# A nanobody against an ArnR1-like winged helix-turn-helix domain

A tryptophan, followed a helical turn later by two methionines, marked the binding site on this ArnR1-like winged helix-turn-helix domain-containing protein from unclassified Nitrososphaerota.

Target sequence: MKDKKLKIHQEPNTKQIIHKKRQPKRIDLSIISRLLQSLYYNSGIKKTKIAIKCNLSYDKCVLYLNWLEMMELIERQKDEDGFETIVLSQRGSELYKRKLGDN

Starting nanobody: QVQLQESGGGLVQAGGSLRLSCTTSGFTSSYGVLSWFRQAPGEEREFVGAIGRRTGKTYYADSVKGRFTISRDNAKNTFYLQMNSLKTEDTAVYYCAAFVLYVSPSGGAVLEQYWGQGTQVTVSS

A model of the two together, with the target as the first chain:
């Protein structure tokens, strides 16, 4: 599957931000899509398991989960043993269904 | 159309402080993330920190935790990077960015990125 890259452009009244072939440490929509998909089908799992399922390094997984939380697309919970688990919020589930989950 | 404009860069001595501003406009939704990145010469752009537009929740890179603080002034449509205890390795072009969620006229959700043009911060020893 071809990578989907966010494009930074369209500053009216200023110069456009040019799309770059290589972009350092920006948000990758394909990673967001994989994370939302994984959480949609596997609710309430730990961050290490999410990283494995999404083929991400742990540090990158944590970074993206922090972004998803700031966007209110995920929620953090604790299981009965007190371990942190991650679930989609209602908004995250709707986003996956409407934009990132269809083929 | 989202617009971002950084200001406040300059020359500062190590140990000093500097505050960057990013004025924003054109948002059609309260959802999204405002963030600071930086790029030193010959290096890749590096995440510095972020703030949720609606929640105000913040997250920082380990290299700046405890020294840098992101805040916002919604009345001015501006968010800030307060940089304290500056080190020479903080020398970089600092970029503000927005990661915006909105609902299209067709009813789908859209996530986009927008970037400013950068402001130079130089920390001298």
């Amino acid at each position: 599957m071809k990578d989907k890259k966010l494009k930074i452009h369209q500053e009216p009244n200023t110069k456009q931000i040019i799309h770059k072939k290589r972009q350092p440490k920006r948000i990758d929509l394909s990673i967001i899509s994989r994370l939302l998909q994984s959480l949609y089908y596997n609710s309430g799992i730990k961050k290490t398991k999410i990283a494995i399922k999404c083929n991400l390094s742990y540090d990158k997984c944590v970074l993206y989960l922090n972004w998803l939380e700031m966007m209110e697309l995920i929620e953090r919970q604790k299981d009965e043993d007190g371990f942190e688990t991650i679930v989609l919020s209602q908004r995250g589930s709707e986003l996956y269904k409407r934009k990132l989950g269809d083929n | 159309q989202v617009q971002l404009q950084e200001s406040g860069g300059g020359l500062v001595q190590a140990g000093g402080s500097l505050r960057l501003s990013c004025t924003t406009s054109g948002f059609t939704s309260s959802y999204g993330v405002l963030s600071w990145f930086r790029q030193a010469p010959g290096e890749e752009r590096e995440f510095v920190g972020a703030i949720g537009r609606r929640t105000g929740k913040t997250y920082y890179a380990d290299s700046v935790k405890g020294r840098f603080t992101i805040s916002r002034d919604n009345a001015k449509n501006t968010f800030y990077l307060q940089m304290n205890s500056l080190k020479t390795e903080d020398t970089a072009v600092y970029y503000c960015a927005a990661f915006v969620l909105y609902v299209s006229p067709s009813g789908g959700a859209v996530l986009e990125q927008y970037w400013g043009q950068g402001t130079q911060v130089t920390v001298s020893s």

All structures and outcomes were computed, and none was confirmed by experiment. Numbering ran sequentially along each chain, without an antibody scheme. Each mutant was built on the running best and compared with it.

## The helical patch and its rim

F99S/V103I/Q113E altered the binder's CDR3. Phe99 had rested against target Ile27 and Trp67, Val103 had no steady partner, and Gln113 had hydrogen-bonded to the target's Ile27 backbone. With these mutations in place, the nanobody was predicted to bind more tightly, and it became the running best. In a shifted pose, Ser99 retained target Trp67, Ile103 reached target Arg98, and Glu113 bonded to the backbone of target Arg26 and Ile27. A carboxylate may have suited that basic loop, although no mutation was tested alone.

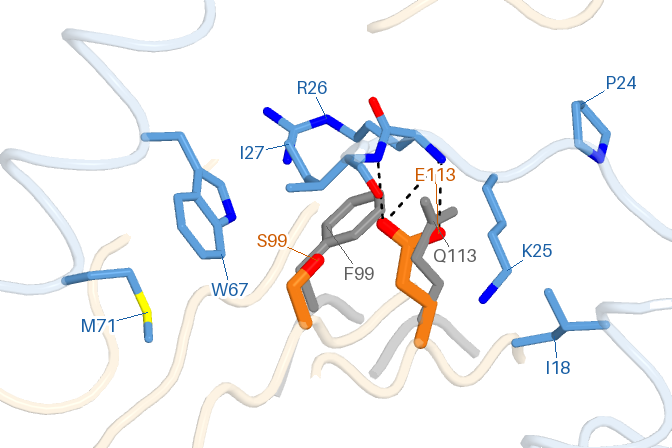
Q113E and F99S near target Arg26, Ile27 and Trp67, with old side chains gray, new ones orange and target residues blue. Here and below, any dashes link polar atoms that lie close in one sampled model; the text follows the consensus of the predictions, so the two can differ.

A50E/K57N changed CDR2, where Ala50 had touched target Met70 and Lys57 had formed a salt bridge with target Glu69. The pair greatly impaired predicted binding and gave no reliable pose. Placing a charge against methionine while removing a salt bridge was a plausible cause.

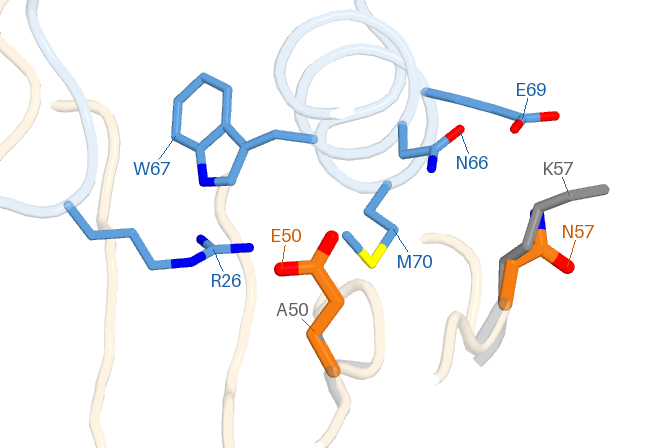
K57N and A50E laid onto the earlier pose, near target Glu69 and Met70.

G52A/V100S replaced binder Gly52, which had grazed target Met70, and Val100, which had no steady contact. Predicted affinity was similar, and the running best stood. Ala52 settled against target Met70, Ser100 brushed target Met71, and binder Ser99 exchanged packing for a hydrogen bond with target Trp67. Loss of binder Lys57's salt bridge may have offset any gain.

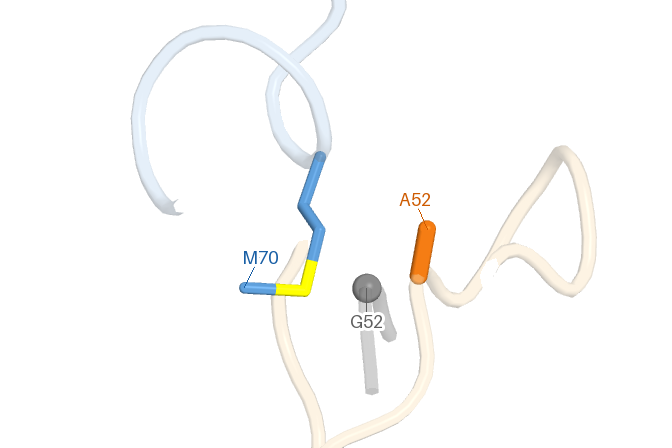
G52A beside target Met70.

Y31N/E113Q changed binder Tyr31, which had leaned on target Arg91, and Glu113, which had held the backbone of target Arg26 and Ile27. The prediction was reduced binding. Asn31 only skimmed target Met71 and Arg91, and Gln113 kept its hydrogen bond to target Ile27 but lacked the one to Arg26. Either loss could have mattered.

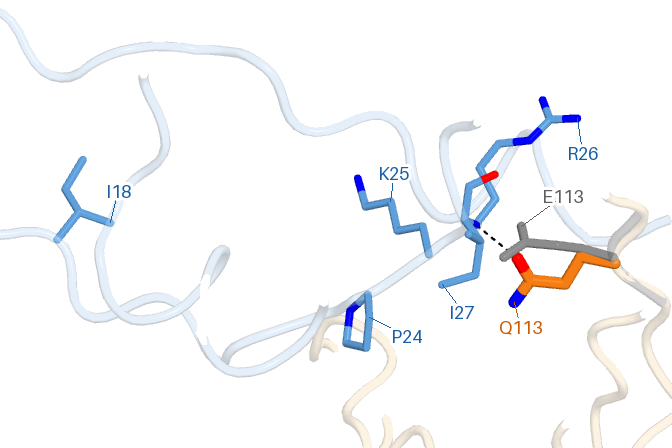
E113Q beside target Arg26 and Ile27.

Y31W/T55Y enlarged binder Tyr31 and Thr55, which had lain against target Arg91 and Glu72, respectively. Binding probably deteriorated, according to the prediction. Both new rings kept those partners, and Tyr55 added a backbone hydrogen bond to target Glu72, but the nanobody docked differently. The added bulk may have fitted the earlier pose poorly.

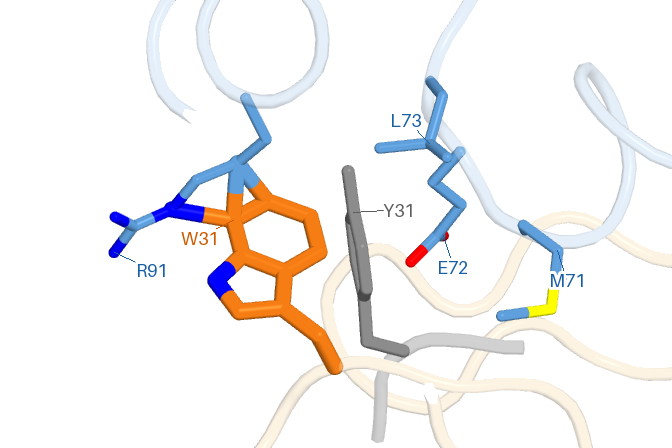
Y31W near target Met71, Glu72 and Arg91.

G32P/S99T/L101K altered binder Gly32, lightly touching target Met70 and Met71, and Ser99 and Leu101, both against target Trp67. It left a much weaker predicted binder, with no dependable pose. Lysine may have been costly to bury beside the indole, and proline may have distorted CDR1.

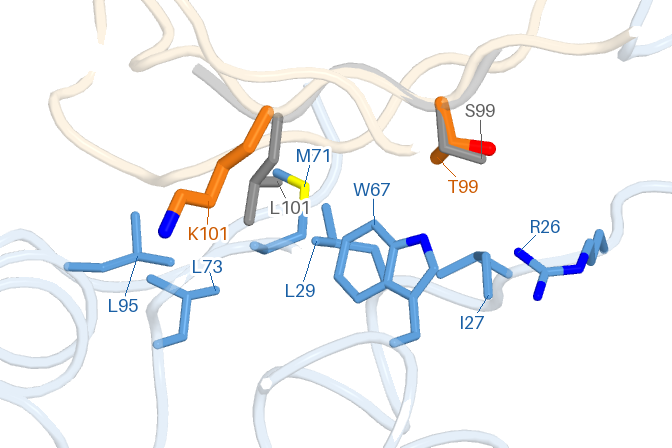
L101K and S99T laid onto the earlier pose, near target Trp67, Met71 and Leu95.

V33T/G108A/E112W changed three binder positions. Val33 had nestled among target Trp67, Met70 and Met71, Gly108 had grazed target Lys99, and Glu112 had formed a salt bridge with target Lys15. Once mutated, the nanobody was predicted to bind more loosely. In a different pose, Thr33 kept only target Met70, Ala108 brushed target Ser33, and Trp112 met target Asp3. A hydroxyl in the nonpolar patch and the lost charge pair were both plausible penalties.

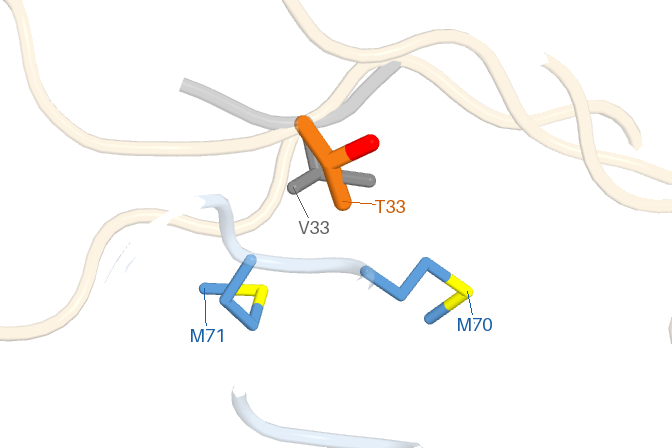
V33T near target Met70 and Met71, with the old binder laid onto the new pose.

Y31E/Y59N removed two binder rings. Tyr31 had touched target Arg91, while Tyr59 had covered target Asn66 and Met70 and hydrogen-bonded to target Glu69 and Arg76. The pair impaired computed binding. Glu31 gained a salt bridge with target Arg91, but Asn59 retained only target Met70, suggesting that the new charge pair could not repay the tyrosines' lost contacts.

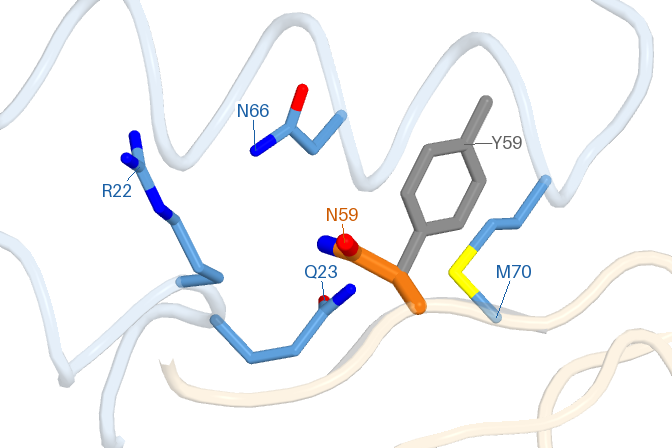
Y59N near target Asn66 and Met70, with the old binder laid onto the new pose.

Y31H/G52E replaced binder Tyr31, against target Arg91, and Gly52, at the edge of target Met70. Predicted affinity was far lower than for the running best. No trustworthy pose emerged, but glutamate was possibly too large or too charged for a spot near target Met70, Glu69 and Glu72.

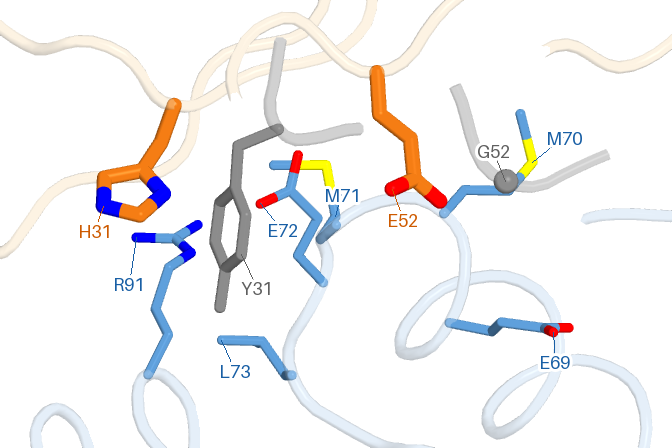
Y31H and G52E near target Glu69, Met70, Glu72 and Arg91.

## CDR3 and the neighbouring loops

S104G/G108D changed binder Ser104, which had no lasting contact, and Gly108, which had brushed target Lys99. The prediction was weaker binding. The pose shifted, yet Gly104 remained unengaged and Asp108 still only grazed that lysine. The contacts did not explain the loss.

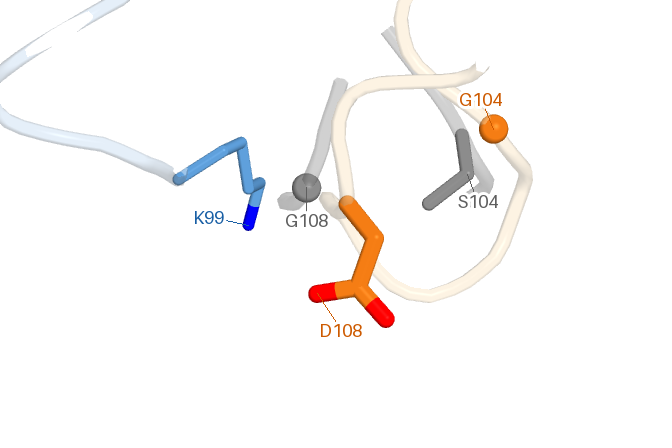
G108D and S104G with target Lys99, the old binder laid onto the new pose.

L101F/A109K replaced binder Leu101 and Ala109, which had rested on target Trp67 and Leu100, respectively. Modelled binding deteriorated. Phe101 spread across target Leu29, Trp67, Met71, Leu73 and Leu95, and Lys109 also met that Leu95. Wider contact did not ensure a better fit: the ring may have displaced the binder, or the lysine may have been unwelcome near target Lys99.

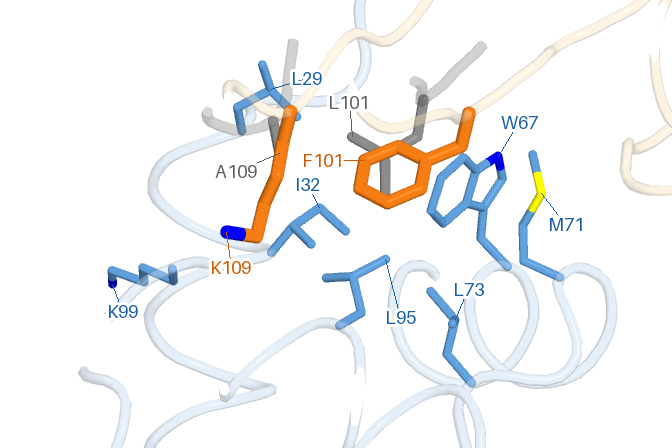
L101F and A109K among target Leu29, Trp67, Leu95 and Lys99.

G52A/G108R replaced two binder glycines that had lightly touched target Met70 and Lys99, respectively. It left a stronger predicted binder, which became the running best. Ala52 sat against target Met70, Arg108 found no steady partner, and binder Lys57 lost target Glu69. The added methyl may have filled a small gap, but G52A had also appeared in a neutral mutant, so the source of the gain remained unclear.

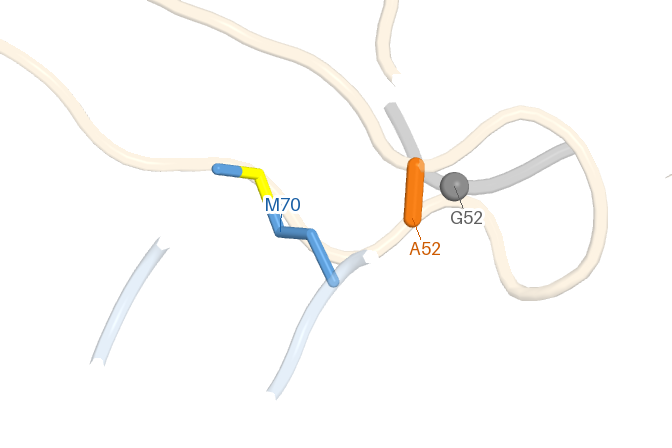
G52A beside target Met70.

G32V/V100S changed binder Gly32, which had skimmed target Met70 and Met71, and the unengaged Val100. With both in place, the nanobody was predicted to bind more tightly and became the running best. Val32 and Ser100 only brushed target Met71. However, binder Tyr31 now reached that methionine, while binder Ser99 and the Gly107 backbone gained hydrogen bonds to target Trp67 and Lys99, respectively. The benefit was probably indirect, arising from the shifted pose.

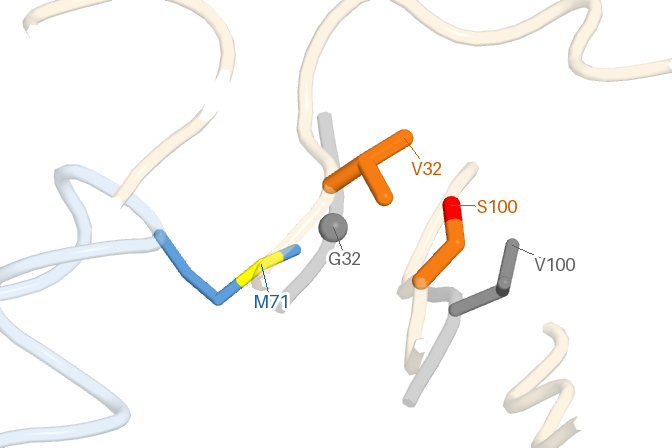
G32V and V100S beside target Met71.

## The target's basic loop and central helix

L101G/E113K altered binder Leu101, against target Trp67 and Leu95, and Glu113, bonded to the target's Ile27 backbone. The pair severely impaired predicted binding, and no reliable pose was found. Glycine presumably left a hydrophobic gap, while lysine brought positive charge toward an already basic loop.

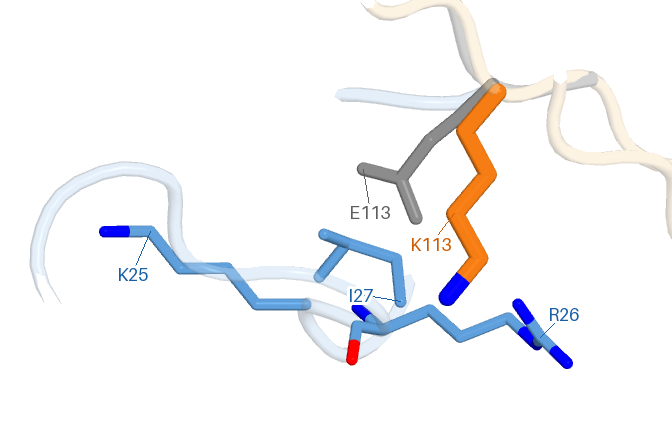
E113K laid onto the earlier pose, near target Lys25, Arg26 and Ile27.

V33M/S35Y/E113Q changed binder Val33, seated on target Trp67, Met70 and Met71, along with binder Ser35 and Glu113, hydrogen-bonded to target Arg26 and Ile27, respectively. Computed affinity was far lower. In a different pose, Met33 kept only the methionines, Tyr35 touched target Ile8 and bonded to Trp67, and Gln113 moved to target Leu6. The larger side chains may have crowded out the earlier arrangement.

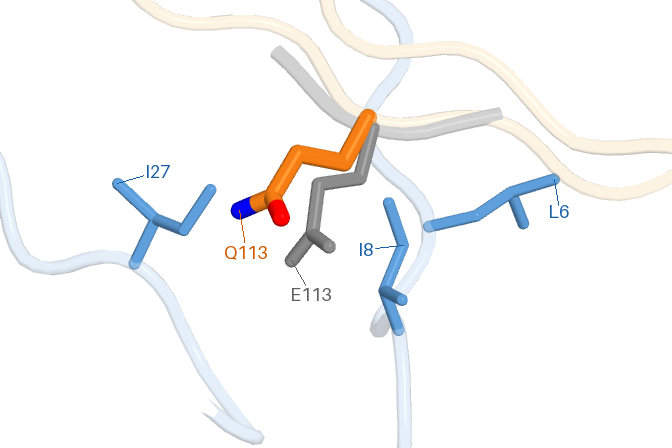
E113Q with target Leu6, Ile8 and Ile27, the old binder laid onto the new pose.

A52D/Y102L replaced binder Ala52, against target Met70, and Tyr102, which had no steady partner. The prediction was sharply reduced binding. Asp52 scarcely reached target Met70 and Leu102 remained unengaged. Binder Tyr59 and Gly107 lost hydrogen bonds to target Arg76 and Lys99, although binder Lys57 regained its salt bridge. As with G52E, an acid beside the methionine was the likelier problem.

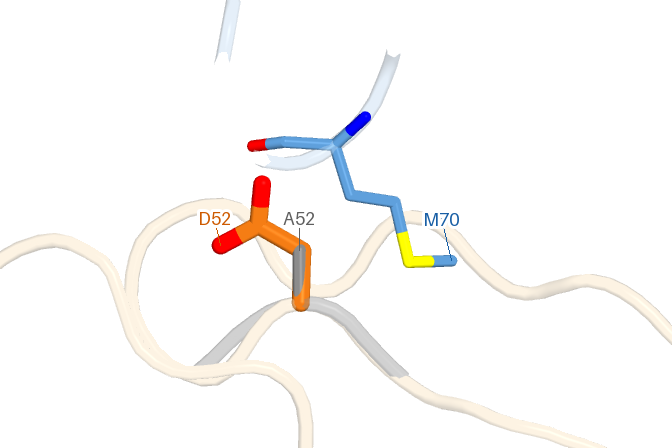
A52D beside target Met70, with the old binder laid onto the new pose.

V33I/A52D/S99M changed binder Val33, on target Trp67 and both methionines, Ala52, on target Met70, and Ser99, hydrogen-bonded to target Arg26 and Trp67. Predicted binding deteriorated greatly, leaving no dependable pose. The aspartate was again suspect, as were added bulk and the loss of the serine hydroxyl.

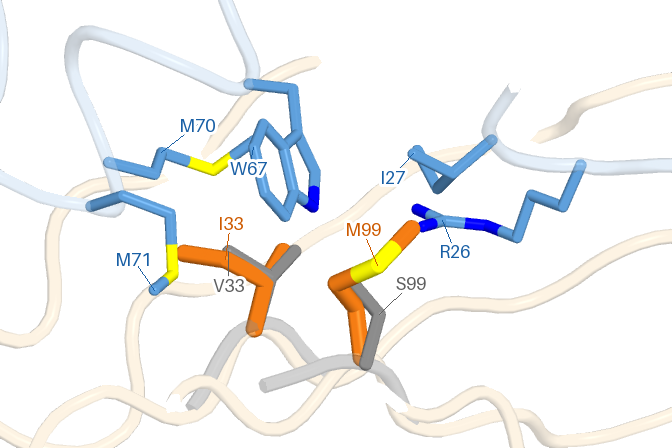
S99M and V33I laid onto the earlier pose, near target Arg26, Trp67 and Met70.

## The whole interface

The overall best design was the G32V/V100S mutant, which also carried F99S/V103I/Q113E and G52A/G108R. It was predicted to bind far better than the starting nanobody, with moderate confidence in its modelled interface.

Final sequence: QVQLQESGGGLVQAGGSLRLSCTTSGFTSSYVVLSWFRQAPGEEREFVGAIARRTGKTYYADSVKGRFTISRDNAKNTFYLQMNSLKTEDTAVYYCAASSLYISPSGRAVLEEYWGQGTQVTVSS

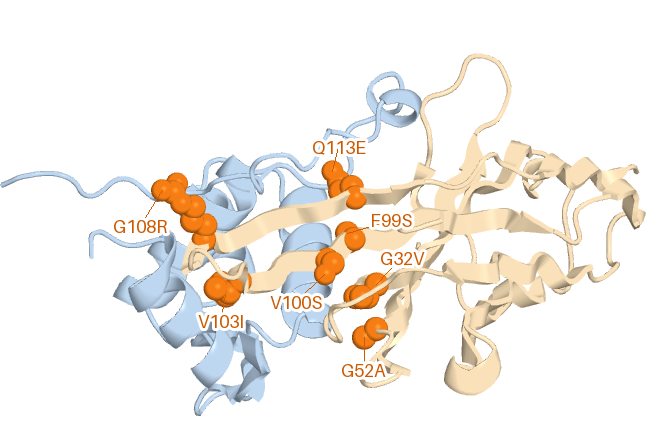
The final complex, with the target pale blue, the binder pale orange and side chains that differ from the start as orange spheres.

The predictions favored compact nonpolar side chains over target Trp67, Met70 and Met71, supplied by binder Val33, Ala50, Ala52, Leu101 and Leu111. Beside these, they favored small hydrogen-bonding residues, with binder Ser35 and Ser99 facing target Arg26, and an acidic Glu113 at the target's Ile27 backbone. At the rim, binder Tyr31 covered target Arg91, Tyr59 bonded to target Glu69 and Arg76, and Ile103 lay against target Leu95 and Lys99.

The predictions disfavored mutants carrying acids at binder positions 50 or 52, lysine at 101 or 113, extra bulk at 33, 35, 99 or 101, or replacements for either rim tyrosine. Because the mutations always came in groups, these preferences for individual positions remained inferences.